Mutating a minibinder against a zinc-binding protein from Aquitalea

The starting design is a 71-residue minibinder that meets its target, an Aquitalea zinc-binding protein involved in type VI secretion, with a helix and a strand. Every structure here is computed, and each effect on binding comes from a model's rating of the interface, with nothing measured.

Target sequence: MRFVIRQGCRITGRGEVVEGMVDGPTLLGIPVSFIGAKVRCDVCNRIGVIAMAGPRGTLGQNNIKGKTLALSGDLVLCRCPVHPRLIHDCQEWQVAT

Starting binder: QFDLEAALRKLEDAEAPPKIFEQQKRFFRENWDKLDPKTLKVRRIREGGSSRLEIRLKMSNFELVGNARLQ

A model of the two together, with the target as the first chain:
């Protein structure tokens, strides 16, 4: 039971998910994000990418439009020694794991 | 194929407040080509002195679960 990540979601430390799925699902007008999507990290001043964290079951596979959903608590692979994690902004939508 | 009118009727039957109804109508319109209408379930759940509306539906190979607090 993990929350869907949208473009514009924050990360631990400072930063923002800057990429959403093209032609993918939208939640209240904002596209959902995906594994490999770009994240601006304001701590190390780098663009990182979203990587999977935690167990996923079938959610670790191609979910939609050739992409895998980004979920709350996923990692940001930037230059920080301790990788930031994604923070969801939409409390209304979860995905069953 | 998604039937928007049938989906909206389920929300009406669950007595969704106008704000929640319009938000879900927007969600259905934005995503209708990706939704499986047979899997749509809307439930009103009591939690002590308050209620919530639970909306479940399948998209591709995963299930989305939405929750809305009611007054």
């Amino acid at each position: 039971m993990r929350f869907v990540i949208r473009q514009g979601c924050r990360i631990t430390g400072r930063g923002e998910v800057v990429e959403g799925m093209v032609d993918g699902p939208t939640l209240l007008g904002i596209p959902v994000s995906f594994i490999g999507a770009k994240v601006r990290c304001d701590v190390c001043n780098r663009i990182g990418v979203i990587a999977m964290a935690g167990p996923r079951g079938t959610l670790g596979q191609n979910n939609i439009k050739g992409k895998t959903l980004a979920l709350s608590g996923d990692l940001v692979l930037c230059r920080c020694p301790v990788h930031p994690r994604l923070i969801h902004d939409c409390q209304e939508w979860q995905v069953a794991t | 194929q998604f039937d928007l009118e049938a989906a909206l009727r389920k929300l009406e039957d669950a007595e969704a407040p106008p704000k929640i109804f319009e938000q879900q109508k927007r969600f259905f319109r934005e995503n209708w080509d990706k939704l499986d209408p047979k899997t749509l379930k809307v439930r009103r759940i009591r939690e002590g002195g308050s209620s919530r509306l639970e909306i479940r539906l399948k998209m591709s190979n995963f299930e989305l679960v939405g929750n809305a607090r009611l007054q």

The binder's second helix lies along the target loop from Gly24 to Gly29. Its third strand pairs, backbone to backbone, with the target's Gln94 and Ala96, and the turn before that strand meets the target's Asn62 to Ile64. Each mutant is made from the best design so far, called the baseline, and compared with it. Mutations always refer to binder residues.

1. What does Ala68 to Glu do at a third-strand position with no steady target contact? The predicted loss is large, and the model can no longer place the binder with confidence. Repulsion from the target's nearby Glu92 is possible, but no contacts are available to show it.

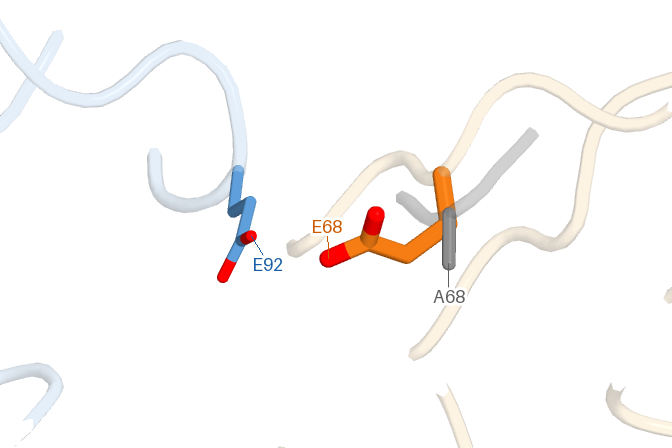
Ala68 to Glu near target Glu92, with the old side chain in gray, the new in orange and target residues in blue. These views use one predicted model apiece and draw its polar contacts as dashes; only those that persist from model to model count as bonds in the text.

2. How does Phe27 to Asp fare, given that this helix residue rests against the target's Leu27 and Trp93? It is far inferior by the score, with no reliable docking. This design may depend on the ring for nonpolar contact.

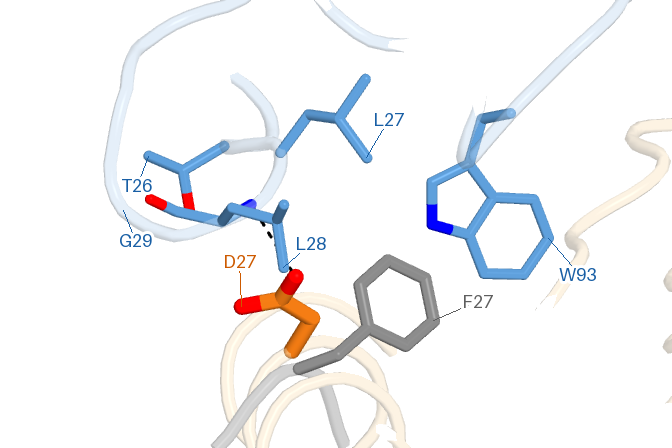
Phe27 to Asp beside target Thr26 to Gly29 and Trp93.

3. What follows from Phe62 to Val with Gly66 to Tyr? In the third strand, Phe62 contacts the target's Leu59, Asn63, Ile64, Leu69 and Val95, while Gly66 grazes its Glu92 and Trp93. The pair brings a predicted gain and becomes the baseline. Val62 keeps most of those partners, trading target Leu59 for Asn62, and Tyr66 lies against target Glu92 and Trp93. Both residues suit strands and the ring adds surface, though neither can be credited alone.

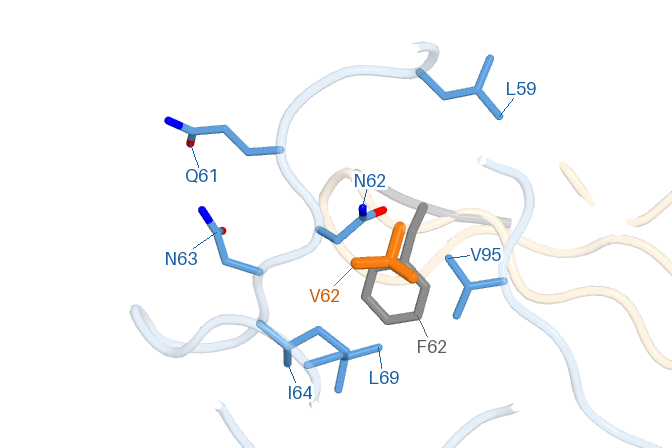
Phe62 to Val among target Leu59, Asn62, Asn63, Ile64, Leu69 and Val95.

4. What about Lys34 to Met with Leu64 to Phe? The helix's Lys34 leans on target Gly24 and Pro25, and the strand's Leu64 only brushes target Val4, Gln94 and Val95. This mutant is superior by the score, so both mutations carry forward. Met34 adds contact with target Lys65, and Phe64 nestles among target Val4, Pro25, Ile64, Leu69 and Val95. The ring probably fills that hydrophobic pocket more fully, although Met34 may contribute too.

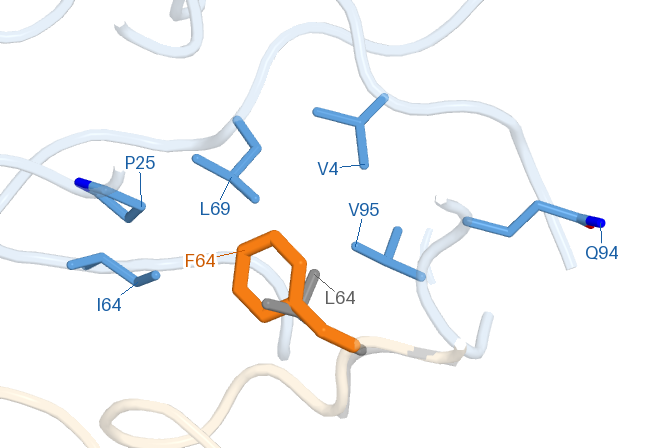
Leu64 to Phe among target Val4, Pro25, Ile64, Leu69 and Val95.

5. What happens with Asn61 to Ile and Val62 to Asp? Asn61, in the turn, skims target Gln61 to Asn63, and Val62 contacts target Asn62, Asn63, Ile64 and Val95. A large predicted loss follows. Ile61 hardly engages, while Asp62 sits against target Leu69 and Val95. The cost of holding a charge against nonpolar side chains is the likelier cause.

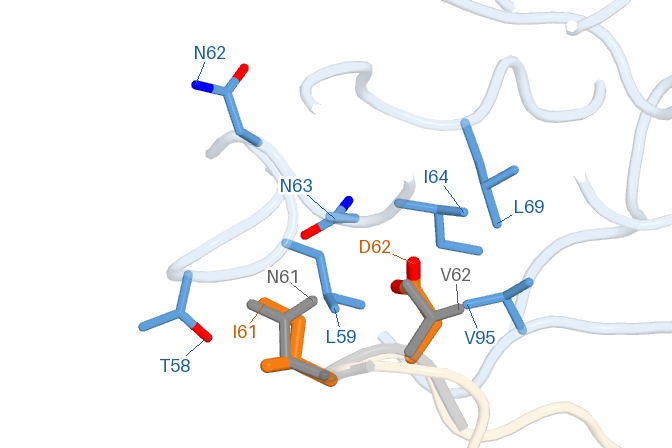
Val62 to Asp and Asn61 to Ile near target Asn62, Asn63, Ile64, Leu69 and Val95.

6. How do Gln24 to Pro and Phe64 to Leu compare? The helix's Gln24 just reaches target Trp93, and Phe64 occupies the pocket. The mutant is inferior by the score. Leu64 gives up the pocket contacts for target Trp93, and Pro24 still makes little contact. Either the vacated pocket or proline's strain on the helix could be responsible.

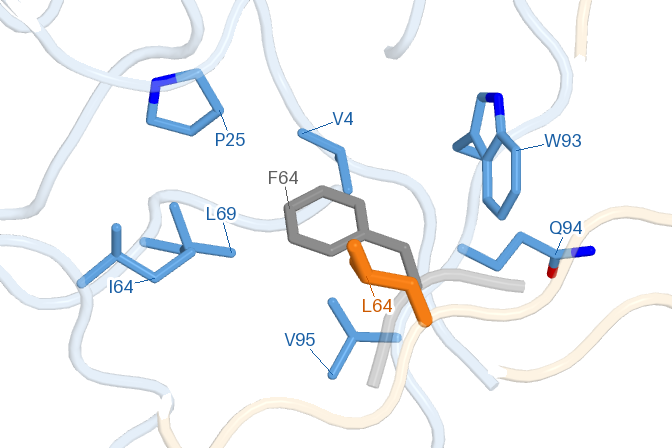
Phe64 to Leu with target Val4, Pro25, Ile64, Leu69, Trp93 and Val95.

7. What comes of Gln23 to Glu with Met34 to Arg? Gln23, on the helix, touches target Leu28, and Met34 touches target Gly24, Pro25 and Lys65. The score is about level. Glu23 keeps its partner, and Arg34 hydrogen-bonds to the backbone of target Asp23 and Gly24, perhaps offsetting the packing it gives up.

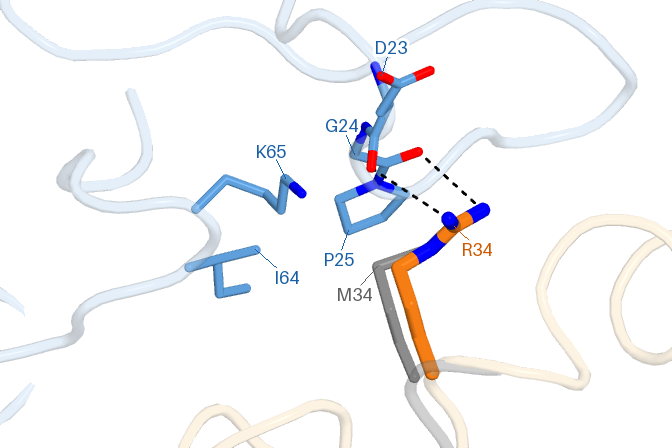
Met34 to Arg beside target Asp23, Gly24, Pro25 and Lys65.

8. Does Asn61 to Thr matter, where the old side chain skims target Gln61 to Asn63? The prediction hardly moves. Thr61 is just as loosely engaged, so little seems to be at stake here.

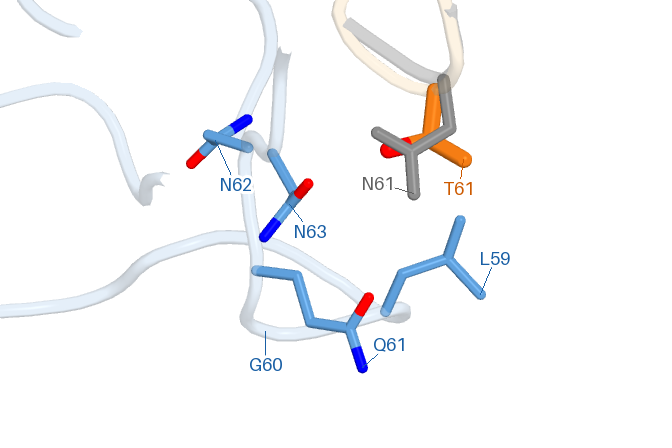
Asn61 to Thr beside target Leu59 to Asn63.

9. What does Ala68 to Glu do on the present baseline, where Ala68 still lacks a steady partner? This time it is roughly neutral by the score. Glu68 lies near the like charge of target Glu92, which the remodelled interface may tolerate better than the starting one.

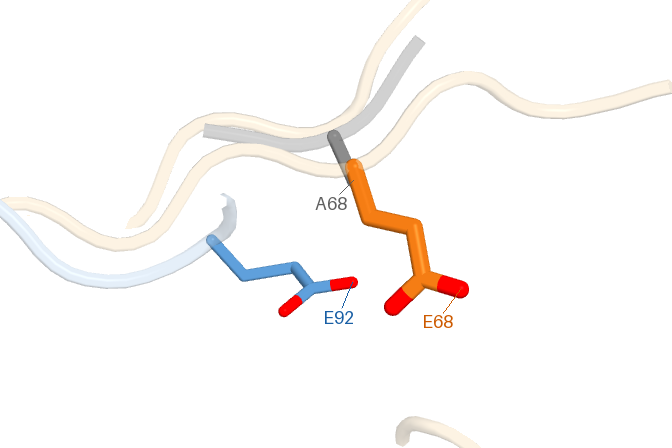
Ala68 to Glu near target Glu92.

10. What is the effect of Phe27 to Ile with Met34 to His? Phe27 rests on target Leu27 and Trp93, and Met34 on target Gly24, Pro25 and Lys65. The result is a predicted loss. Ile27 shifts from target Leu27 to Leu28, and His34 makes the same backbone bonds as Arg34 did. The binder's Glu63 also loses its pairing with target Ala96, suggesting a disturbed fit that cannot be pinned on one mutation.

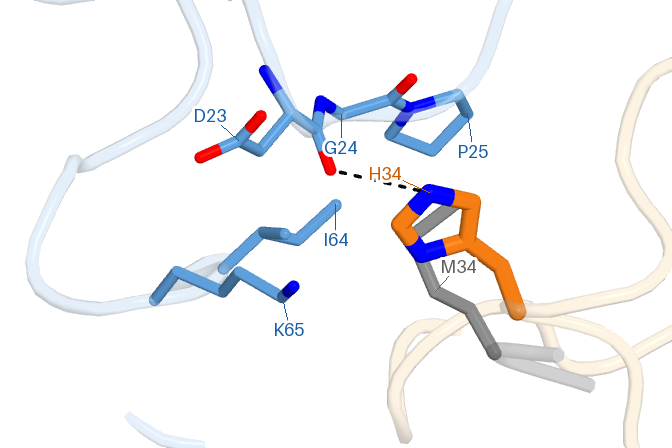
Met34 to His beside target Asp23, Gly24, Pro25 and Lys65.

11. How does Arg26 to Lys fare, when this helix arginine both touches target Leu28 and hydrogen-bonds to its backbone? The two designs score about alike. Lys26 keeps the packing without the bond, which therefore seems dispensable.

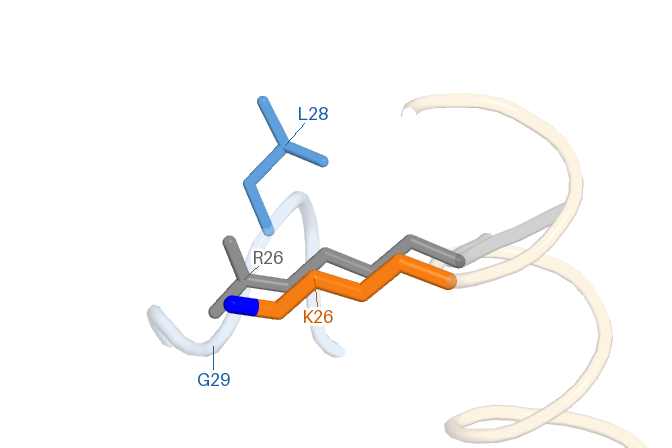
Arg26 to Lys beside target Leu28 and Gly29.

12. What about Gln24 to Met with Glu30 to Trp? Gln24 grazes target Trp93, while the helix's Glu30 hydrogen-bonds to target Thr26 and the backbone of Leu28 and Gly29. Neither a gain nor a loss is predicted. Met24 settles against target Trp93, and Trp30 covers target Leu28 and Gly29, so new packing may balance the lost bonds.

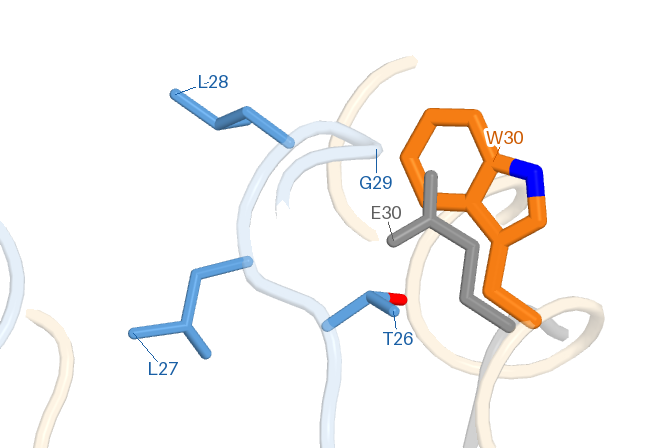
Glu30 to Trp along target Thr26 to Gly29.

13. What do Phe27 to Tyr and Phe64 to Tyr do? The first ring contacts target Leu27 and Trp93, and the second fills the pocket. The mutant is far inferior by the score, and its placement is uncertain. A hydroxyl buried in the nonpolar pocket is a plausible cause, but Tyr27 cannot be ruled out.

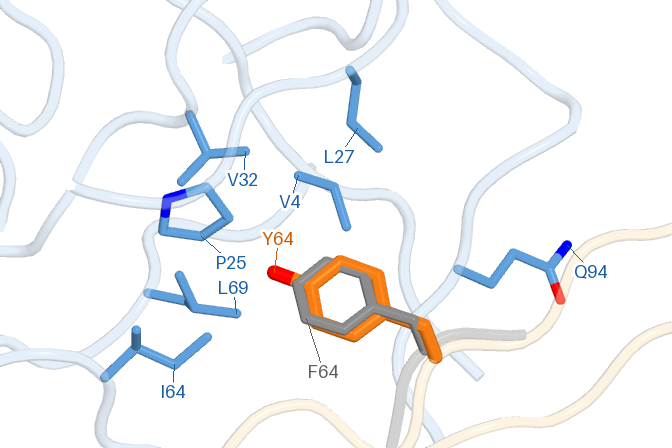
Phe64 to Tyr among target Val4, Pro25, Leu27, Val32, Ile64 and Leu69.

14. What follows from Gln24 to Arg with Asn67 to Trp? Gln24 lightly touches target Trp93, and the strand's Asn67 pairs its backbone with target Glu92. The model predicts a large loss. Arg24 lies against target Trp93, but Trp67 loses the pairing and only brushes target Gln94, while the binder's Tyr66 leaves target Trp93. The bulky indole may pry this end of the strand away.

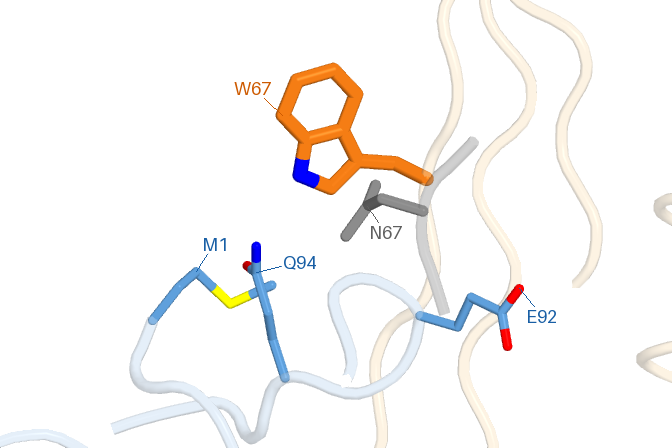
Asn67 to Trp near target Met1, Glu92 and Gln94.

15. How does Phe27 to Asp fare on this baseline, with the ring still against target Leu27 and Trp93? Here it is superior by the score and is carried forward. Asp27 still touches target Leu27 and hydrogen-bonds to the backbone of Leu28 and Gly29. The binder's Asn31 gains a hydrogen bond to target Thr26, and its Asp33 a salt bridge to target Lys65. Perhaps, with Phe64 and Tyr66 now anchoring the strand, the helix can afford to trade a ring for polar bonds.

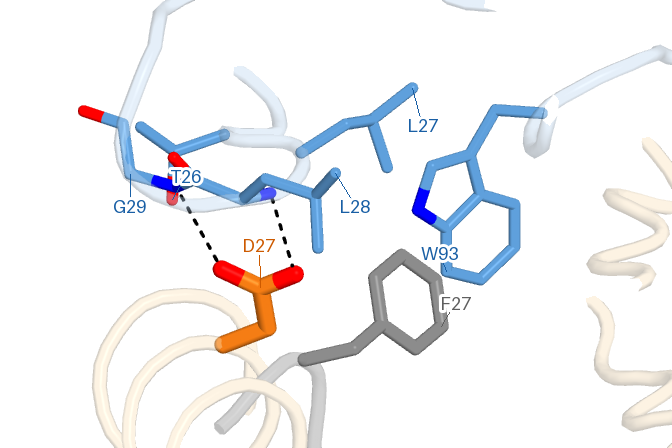
Phe27 to Asp beside target Thr26 to Gly29 and Trp93.

16. What happens with Gln23 to Glu and Gln24 to Pro? Gln23 rests on target Leu28, and Gln24 skims target Leu28 and Trp93. The predicted loss is large. Glu23 approaches the like charge of target Glu92, Pro24 has no steady contact, and the new bonds to target Gly29, Thr26 and Lys65 disappear. Since Glu23 was tolerated in mutant 7, helix distortion by proline seems likelier, though repulsion may add to it.

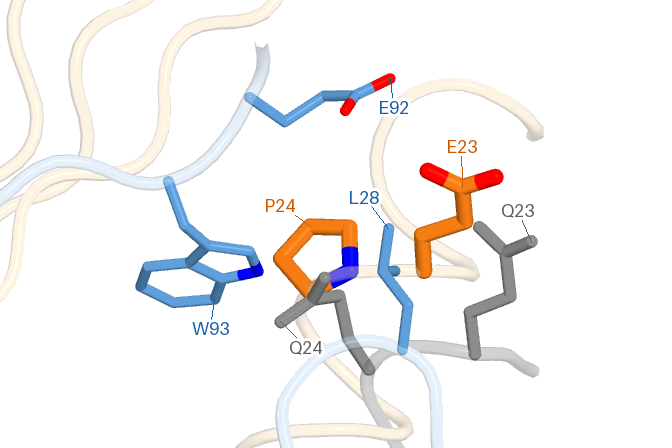
Gln23 to Glu and Gln24 to Pro near target Leu28, Glu92 and Trp93.

The best design overall is mutant 15, which carries Asp27, Met34, Val62, Phe64 and Tyr66. It is far superior to the start by the score, and its interface is confidently predicted.

Final binder: QFDLEAALRKLEDAEAPPKIFEQQKRDFRENWDMLDPKTLKVRRIREGGSSRLEIRLKMSNVEFVYNARLQ

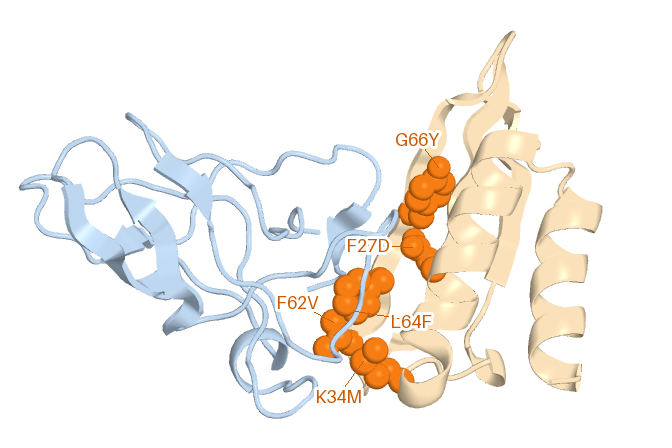
The final complex, with the target pale blue, the binder pale orange and side chains that differ from the start as orange spheres.

The predictions favor a binder strand that pairs through positions 63, 65 and 67 with target Ala96, Gln94 and Glu92. Along it they favor a compact nonpolar residue at 62, phenylalanine at 64 in the pocket around target Val4, Ile64, Leu69 and Val95, and tyrosine at 66 against target Trp93, although these arrived in paired mutations. On the helix, they favor polar residues at binder positions 27 and 31 that bond to the target's Thr26 to Gly29 loop, with Asp27 helping only in the design with the remodelled strand. Binder positions 26, 30, 34 and 61 accept some variation. The predictions argue against a charge at 62, a hydroxyl at 64, tryptophan at 67 and proline at 24, though each was tried only alongside another mutation.